# Designing a nanobody against a DUF86 domain-containing protein

Target, a DUF86 domain-containing protein from Hyphomicrobiaceae: MKAMKDVLIPLHDILSEIEFLHSIRDRSTFEQFKASSSDLRAAAYSVMVISEAVRRIPEDWLAEYPATPWHAIRSIGNKLRHEYQRVSEAILWGIIADSAVELEVTLRDMLGKRART

Starting nanobody (both chains numbered sequentially): EVQLVESGGGLVQAGGSLRLSCAASGSTASSLLSRWYRQAPGKQRELVASITNNGVTNYVDSVKGRFTISRDNAENTLYLQMNSLKPEDTAVYYCWDFRKLGDNNGYWGQGTQVTVSS

Predicted complex (target, then binder):
């Protein structure tokens, strides 16, 4: 019982970071985001946290959502750590505006299924 | 080119109820995620509630048990039932809707004023 709730922690961590990314999207245009060093760094950090937290989700849970690009999500954290200057503002914005929303839907569905057990 | 129009706001006494509606037009594609936000004077816009295409809901703690988000897919309309209203709920309420349409996937409504008098 308690151990099952502990395995949900990565899902909650990711959703918390996604909500932070939503706050950036909600207050900014792309041009304002691109011009904000603090928002760019904050978004990159949140994406790295999400990327690492996905590694802690049981693989059999991820397998239930084959349309979600789990490999790409894990890979973007590595690119941000090693090649941050090559990750464009446009890529980060696409994550904030689109990809993070799609991931949220997947994770809320995953969480809903697991909370019922 | 989805257009969202909120309605149902107004002035209500504390303890009262309102139901907000957000009618979507311009697309028959199903909503993937819908949200209500609110913005009080001098404050940042904040999430109130969300609902996914599968009906999974989420609420900010301050409205849990008082507000209910729902969607009528046949009417292409998002709702927020607000009960036990408090002066702290006074804000402009905005709907936001995400649909997978290609170029622009997230859309905002224009907002509707909710004022709760003490």
């Amino acid at each position: 019982m308690k151990a099952m709730k502990d395995v949900l922690i990565p899902l909650h961590d990711i959703l918390s970071e996604i909500e932070f990314l939503h706050s950036i999207r909600d207050r900014s245009t792309f041009e304002q985001f691109k011009a904000s060093s603090s928002d760019l760094r904050a978004a990159a950090y949140s994406v790295m946290v999400i990327s690492e937290a996905v590694r802690r989700i049981p693989e059999d849970w991820l397998a239930e959502y084959p349309a979600t690009p789990w490999h790409a999500i894990r890979s973007i954290g590595n690119k941000l750590r090693h090649e941050y200057q090559r990750v464009s503002e446009a890529i980060l914005w696409g994550i904030i505006a689109d990809s993070a929303v799609e991931l949220e839907v997947t994770l809320r569905d995953m969480l809903g299924k697991r909370a019922r057990t | 080119e989805v257009q969202l129009v909120e309605s149902g706001g107004g002035l209500v006494q504390a303890g009262g109820s309102l139901r907000l509606s957000c009618a979507a037009s311009g697309s028959t594609a199903s909503s993937l995620l819908s949200r209500w936000y609110r913005q009080a004077p001098g404050k940042q816009r904040e999430l109130v509630a969300s609902i996914t295409n599968n009906g999974v809901t989420n609420y900010v703690d301050s409205v849990k048990g008082r507000f209910t988000i729902s969607r009528d897919n046949a009417e292409n309309t998002l709702y927020l039932q607000m009960n036990s209203l408090k002066p702290e709920d006074t804000a402009v309420y905005y709907c936001w809707d995400f649909r997978k349409l290609g170029d622009n996937n997230g859309y905002w409504g224009q907002g509707t004023q909710v004022t709760v008098s003490s």

Every structure and effect here comes from computing and comparing predicted complexes, not from measurement.

## 1. p.Phe98Gly

Predicted affinity following p.Phe98Gly turns out much lower. Phe98, in the binder's CDR3 loop, rests against target Asp98, Val101 and Glu102. Glycine has no side chain to cover that surface, which probably explains why the variant has no reliable docking position.

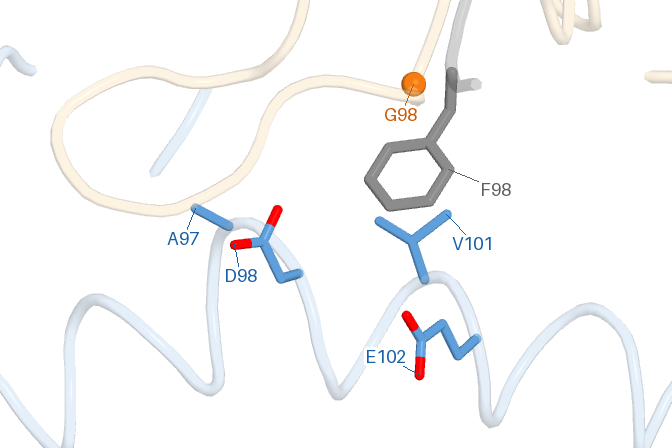
p.Phe98Gly overlaid on the parent pose near target Ala97, Asp98, Val101 and Glu102, with old side chains gray, new ones orange and target residues blue. Dashes in these pictures mark polar contacts in a single prediction; a bond that most other predictions lack is treated as absent in the text.

## 2. p.Arg35Lys

The predicted binding outlook for p.Arg35Lys is positive. In CDR1, Arg35 forms salt bridges with target Glu19 and Glu104 and a hydrogen bond with His22, but lies near the target's positive Arg25. Lysine keeps both bridges without the His22 bond or the close approach to Arg25, plausibly easing repulsion. Other contacts shift too: binder Tyr37 and Asn58 gain hydrogen bonds to target Glu19 and Arg108, while binder Asn54 loses its bond to Asp109. This variant becomes the parent sequence.

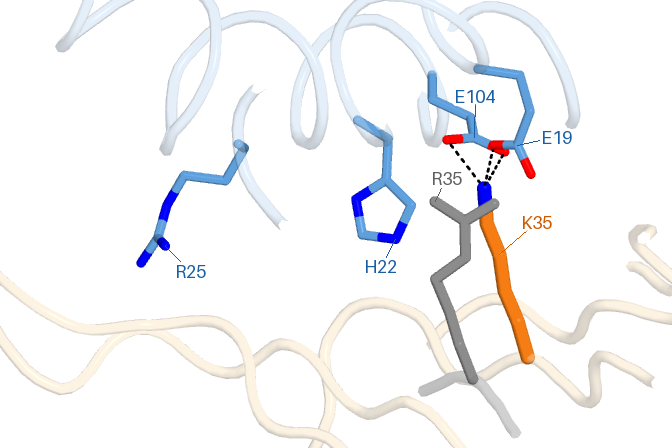
p.Arg35Lys beside target Glu19, His22, Arg25 and Glu104.

## 3. p.Ser50Asp, p.Asn53Ile, p.Asn58Tyr

With these CDR2 replacements introduced, modelled affinity falls sharply. Binder Ser50 and Asn53 only graze target Arg108 and Val105, respectively, whereas Asn58 lies against Arg108 and hydrogen-bonds to it. Losing that bond could matter, but no dependable complex emerges to separate the effects.

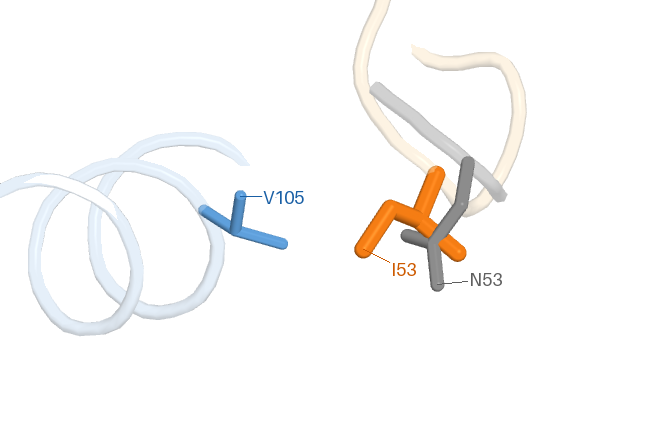
p.Asn53Ile overlaid on the parent pose near target Val105.

## 4. p.Asn58Thr, p.Phe98His, p.Asn105Pro

The model suggests that these replacements leave affinity far lower, with the docking uncertain. Threonine may be too short to reach target Arg108, histidine offers target Val101 a more polar ring, and proline constrains the CDR3 backbone. Any could contribute.

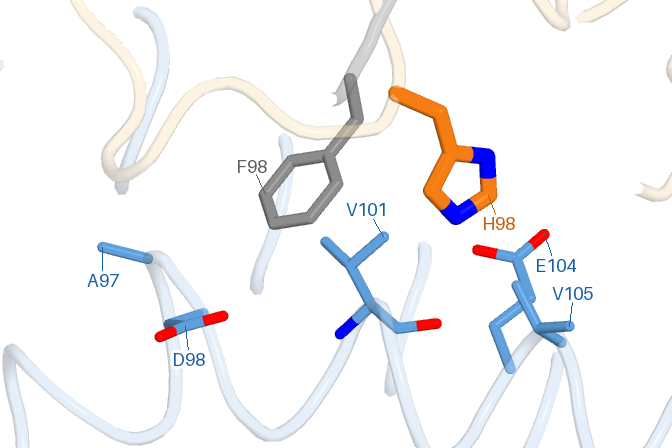
p.Phe98His overlaid on the parent pose near target Asp98, Val101 and Val105.

## 5. p.Thr52Ala, p.Asn53Val

Here's the takeaway for this pair: predicted binding deteriorates greatly. Binder Thr52 sits against target Val105, which Asn53 only brushes. Alanine offers less packing surface and branched valine may strain CDR2, though the variant's placement is too uncertain to confirm either idea.

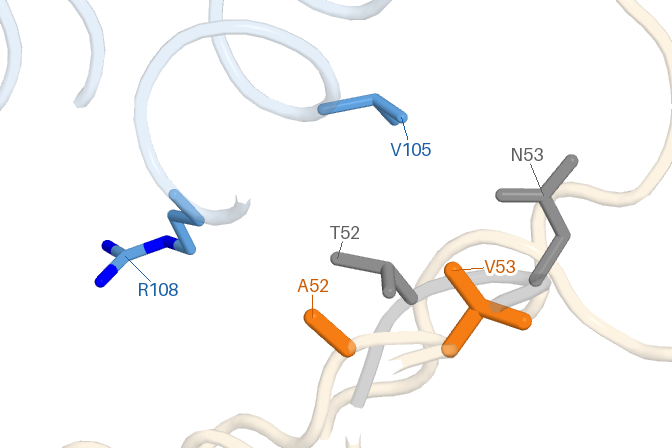
p.Thr52Ala and p.Asn53Val beside target Val105 and Arg108.

## 6. p.Lys35Arg, p.Asn105Arg

Let's talk about p.Lys35Arg with p.Asn105Arg: the pair badly hurts predicted binding. Binder Arg35 keeps both salt bridges and regains target His22, but binder Tyr37 loses Glu19 and Leu33 loses Glu104. Binder Arg105 finds no stable partner where asparagine skims target Arg25 and Asp98. Undoing the earlier gain at position 35 probably explains part of the drop.

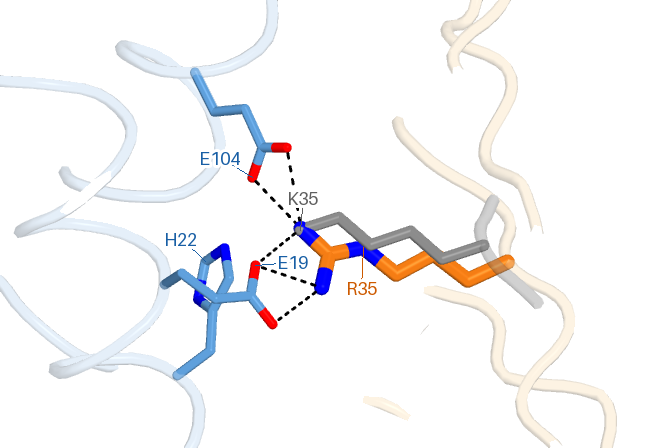
p.Lys35Arg beside target Glu19, His22 and Glu104.

## 7. p.Ser50Thr, p.Asn58Leu, p.Asn105Tyr

Computed affinity following these replacements turns out much lower, with no trustworthy bound arrangement. Leucine cannot reproduce binder Asn58's hydrogen bond to target Arg108, and the other two add bulk where contact is light. Their separate effects are unknown.

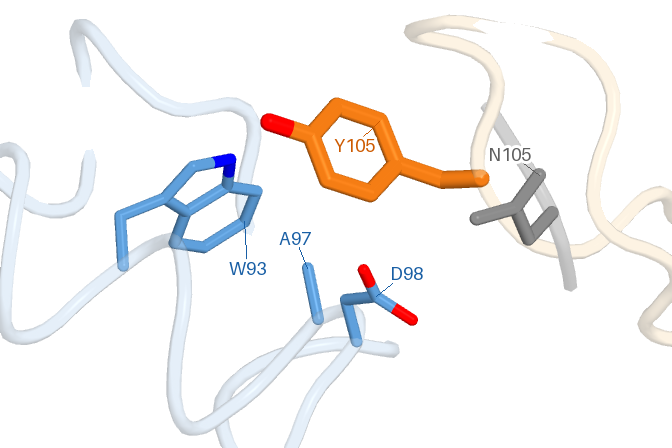
p.Asn105Tyr beside target Trp93, Ala97 and Asp98.

## 8. p.Asn58Asp

The predicted binding outlook for p.Asn58Asp is negative. Aspartate forms a salt bridge with target Arg108 in place of asparagine's hydrogen bond and packing, and binder Val56 also loses its hold on that arginine. Charge pairing here apparently cannot repay the lost packing.

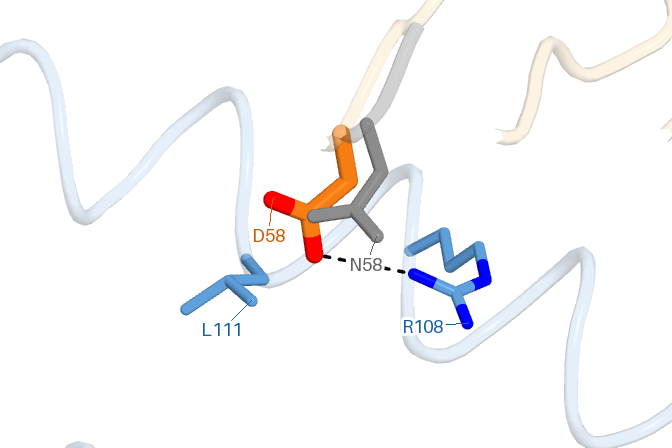
p.Asn58Asp beside target Arg108 and Leu111.

## 9. p.Ser50Asp, p.Phe98Tyr

With this pair introduced, predicted affinity rises. Binder Asp50 turns a glancing contact with target Arg108 into a salt bridge, despite lying near the target's negative Glu104. Binder Tyr98 keeps the ring against target Asp98 and Val101, extends packing to Glu102 and hydrogen-bonds to both acids.

Elsewhere, binder Asn105 gains a hydrogen bond to target Asp98, while binder Lys100 loses its bridge to that acid and Tyr37 releases target Glu19. Either replacement could drive the gain, and both enter the parent sequence.

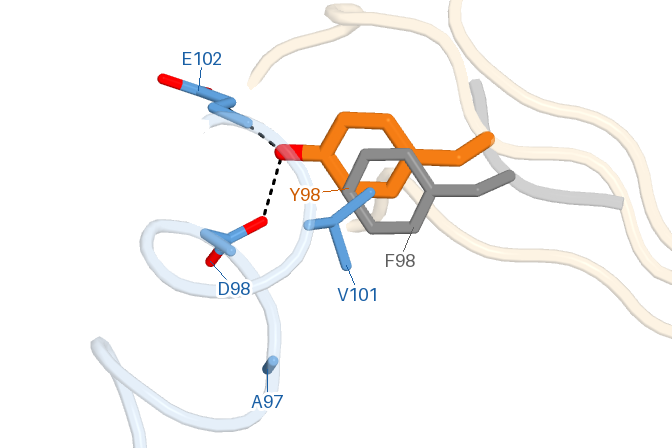
p.Phe98Tyr beside target Ala97, Asp98, Val101 and Glu102.

## 10. p.Leu32Ile, p.Asn58Arg

The model suggests that this pair leaves affinity far lower, and it cannot place the binder reliably. Binder Leu32 makes only faint contact with target Val105. Arginine at 58 would replace a hydrogen-bond partner of target Arg108 with a like charge, so repulsion is a plausible but unproven cause.

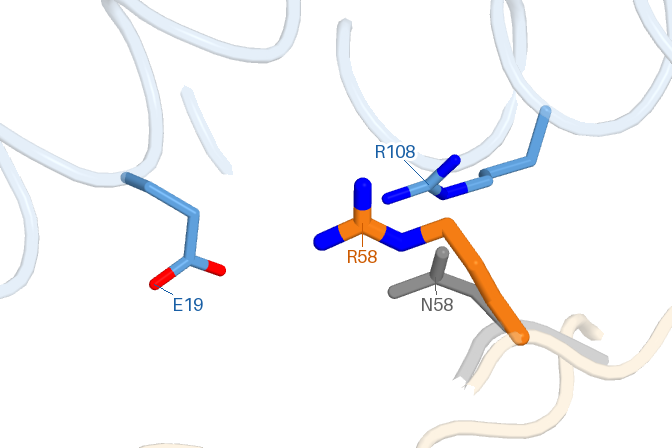
p.Asn58Arg overlaid on the parent pose near target Glu19 and Arg108.

## 11. p.Leu32Phe, p.Leu33Trp

The takeaway for these CDR1 replacements is that expected binding deteriorates severely. Binder Leu33 nestles against target Val101, Glu104 and Val105, with Leu32 at the margin. No convincing complex forms, perhaps because large rings cannot fit against this helical surface.

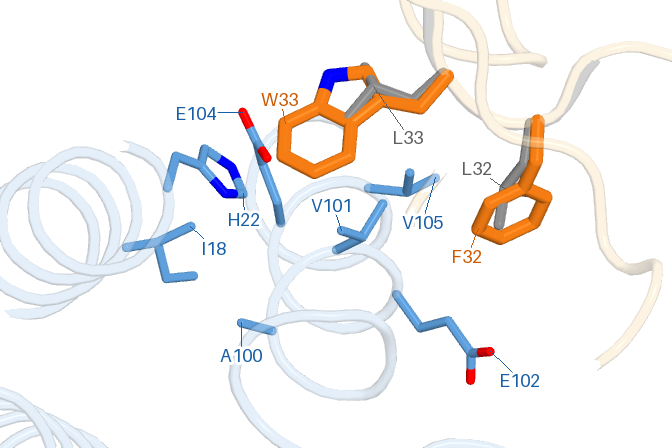
p.Leu32Phe and p.Leu33Trp overlaid on the parent pose near target His22, Val101, Glu104 and Val105.

## 12. p.Asn53Val

Consider p.Asn53Val alone: it greatly hurts predicted binding and leaves the docking unresolved. Binder Asn53 scarcely meets target Val105, so contacts do not explain the loss. Asparagine may support a loop shape that valine disfavors, which could also bear on variants 3 and 5.

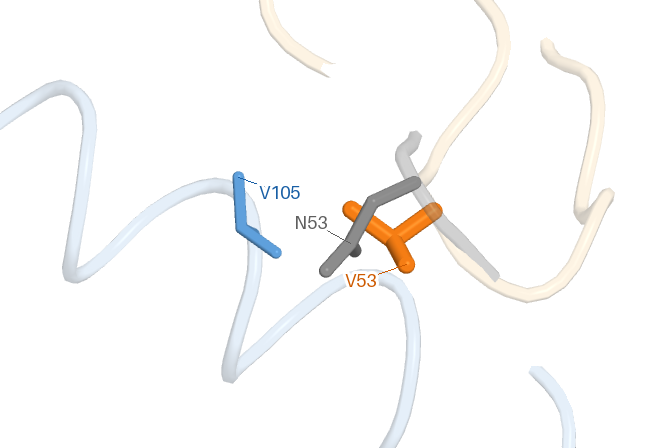
p.Asn53Val overlaid on the parent pose near target Val105.

## 13. p.Leu33Met

Predicted affinity following p.Leu33Met turns out lower. Methionine retains leucine's packing with target Glu104 and Val105 but not Val101, and binder Lys35 loses its salt bridge to target Glu19. Both losses may contribute in this background.

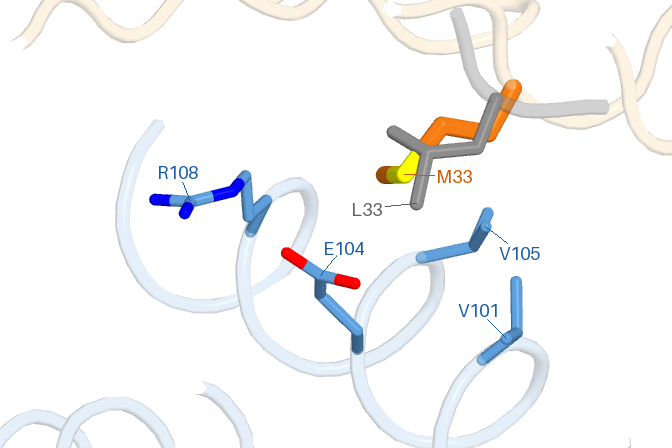
p.Leu33Met beside target Val101, Glu104, Val105 and Arg108.

## 14. p.Lys35Gln, p.Trp96Gln, p.Tyr98Ile

The computed binding outlook for this trio is strongly negative, with no settled pose. It removes the charge that pairs with target Glu19 and Glu104, the tryptophan lying against target Arg25 and Val101, and the tyrosine bonding to target Asp98 and Glu102. Each loss could be costly.

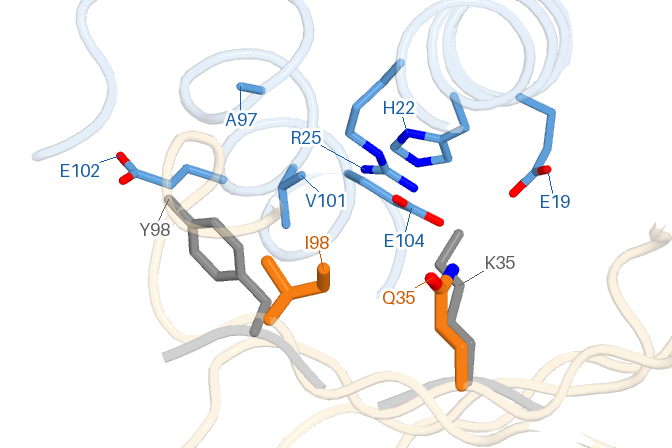
p.Tyr98Ile and p.Lys35Gln overlaid on the parent pose near target Glu19, His22, Val101, Glu102 and Glu104.

## 15. p.Leu32Val, p.Asn58Gln, p.Asn105Glu

With these replacements introduced, modelled affinity falls steeply and the binder's position becomes uncertain. Valine shortens a marginal side chain, and glutamine may be too long for the bond to target Arg108. Glutamate could repel target Asp98, to which binder Asn105 hydrogen-bonds.

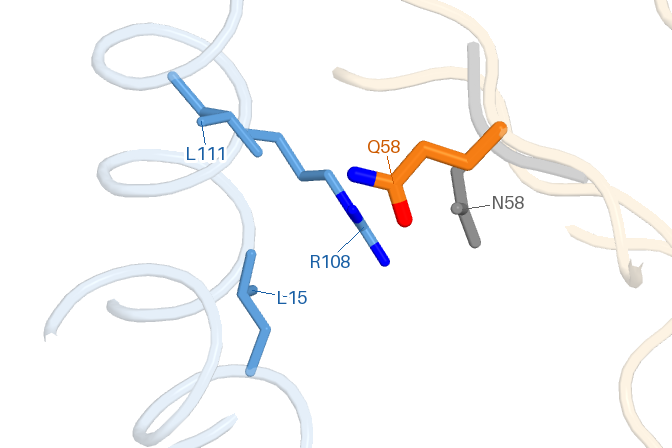
p.Asn58Gln overlaid on the parent pose near target Leu15, Arg108 and Leu111.

## 16. p.Leu33Met, p.Ser34Lys, p.Asn58His

The model suggests that this trio leaves affinity higher than before. Binder Met33 again gives up target Val101, position 34 has no lasting contact before or after, and His58 preserves asparagine's hydrogen bond and packing with target Arg108. These contacts do not explain the gain. Since methionine alone is unfavorable, Lys34, His58 or the combination presumably compensates. All three enter the parent sequence.

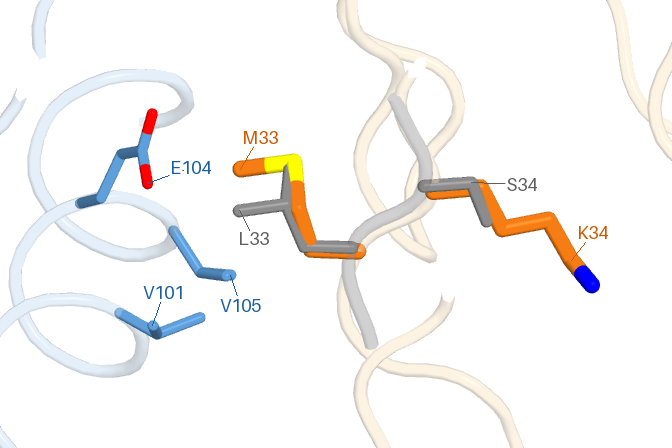
p.Leu33Met and p.Ser34Lys with target Val101, Glu104 and Val105.

## 17. p.Met33Val, p.His58Trp

Here's the takeaway for this pair: predicted binding deteriorates sharply, without a credible docked structure. Valine may fall short of target Glu104 and Val105, while tryptophan may be too bulky to engage target Arg108 as histidine does.

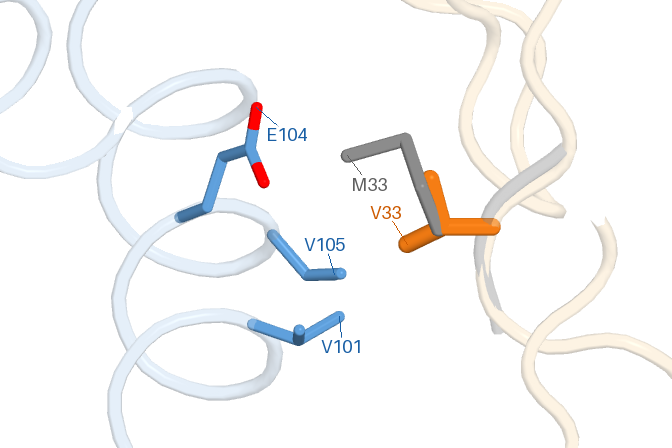
p.Met33Val overlaid on the parent pose near target Val101, Glu104 and Val105.

## What the target wants

The best design is variant 16, with a confidently modelled interface and predicted binding far better than the start. It carries p.Leu33Met, p.Ser34Lys, p.Arg35Lys, p.Ser50Asp, p.Asn58His and p.Phe98Tyr.

Final sequence: EVQLVESGGGLVQAGGSLRLSCAASGSTASSLMKKWYRQAPGKQRELVADITNNGVTHYVDSVKGRFTISRDNAENTLYLQMNSLKPEDTAVYYCWDYRKLGDNNGYWGQGTQVTVSS

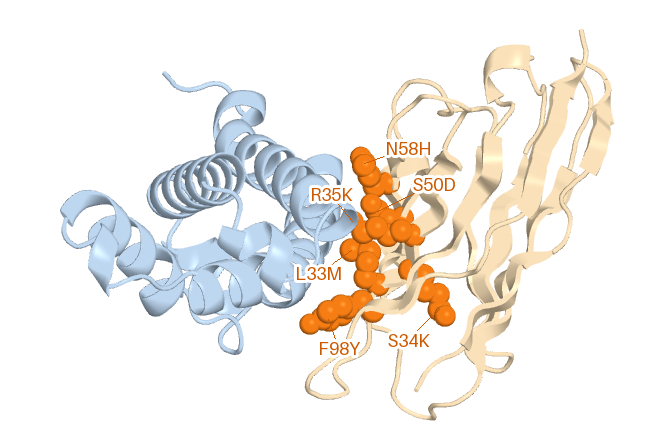
The final complex, with the target pale blue, the binder pale orange and side chains that differ from the start as orange spheres.

The predictions favor covering target Val101 and Val105 while pairing with the surrounding charges. On the binder, that means aromatic Trp96 and Tyr98 over Val101, with the tyrosine also bonding to neighboring acids, and Thr52 plus leucine or methionine at 33 against Val105. Binder Lys35, preferred to arginine, pairs with target Glu104, while Lys100 and Asn105 engage target Glu102 and Asp98. Target Arg108 is best accommodated by binder Asp50, Val56 and a residue at 58 that both packs and hydrogen-bonds, such as histidine or asparagine.

Single replacements argue against glycine at binder position 98, valine at 53, aspartate at 58 and methionine at 33 without its accompanying changes. Large rings at 32 and 33, other residues at 58 and replacements of Asn105 also look unfavorable, although that evidence comes only from combinations.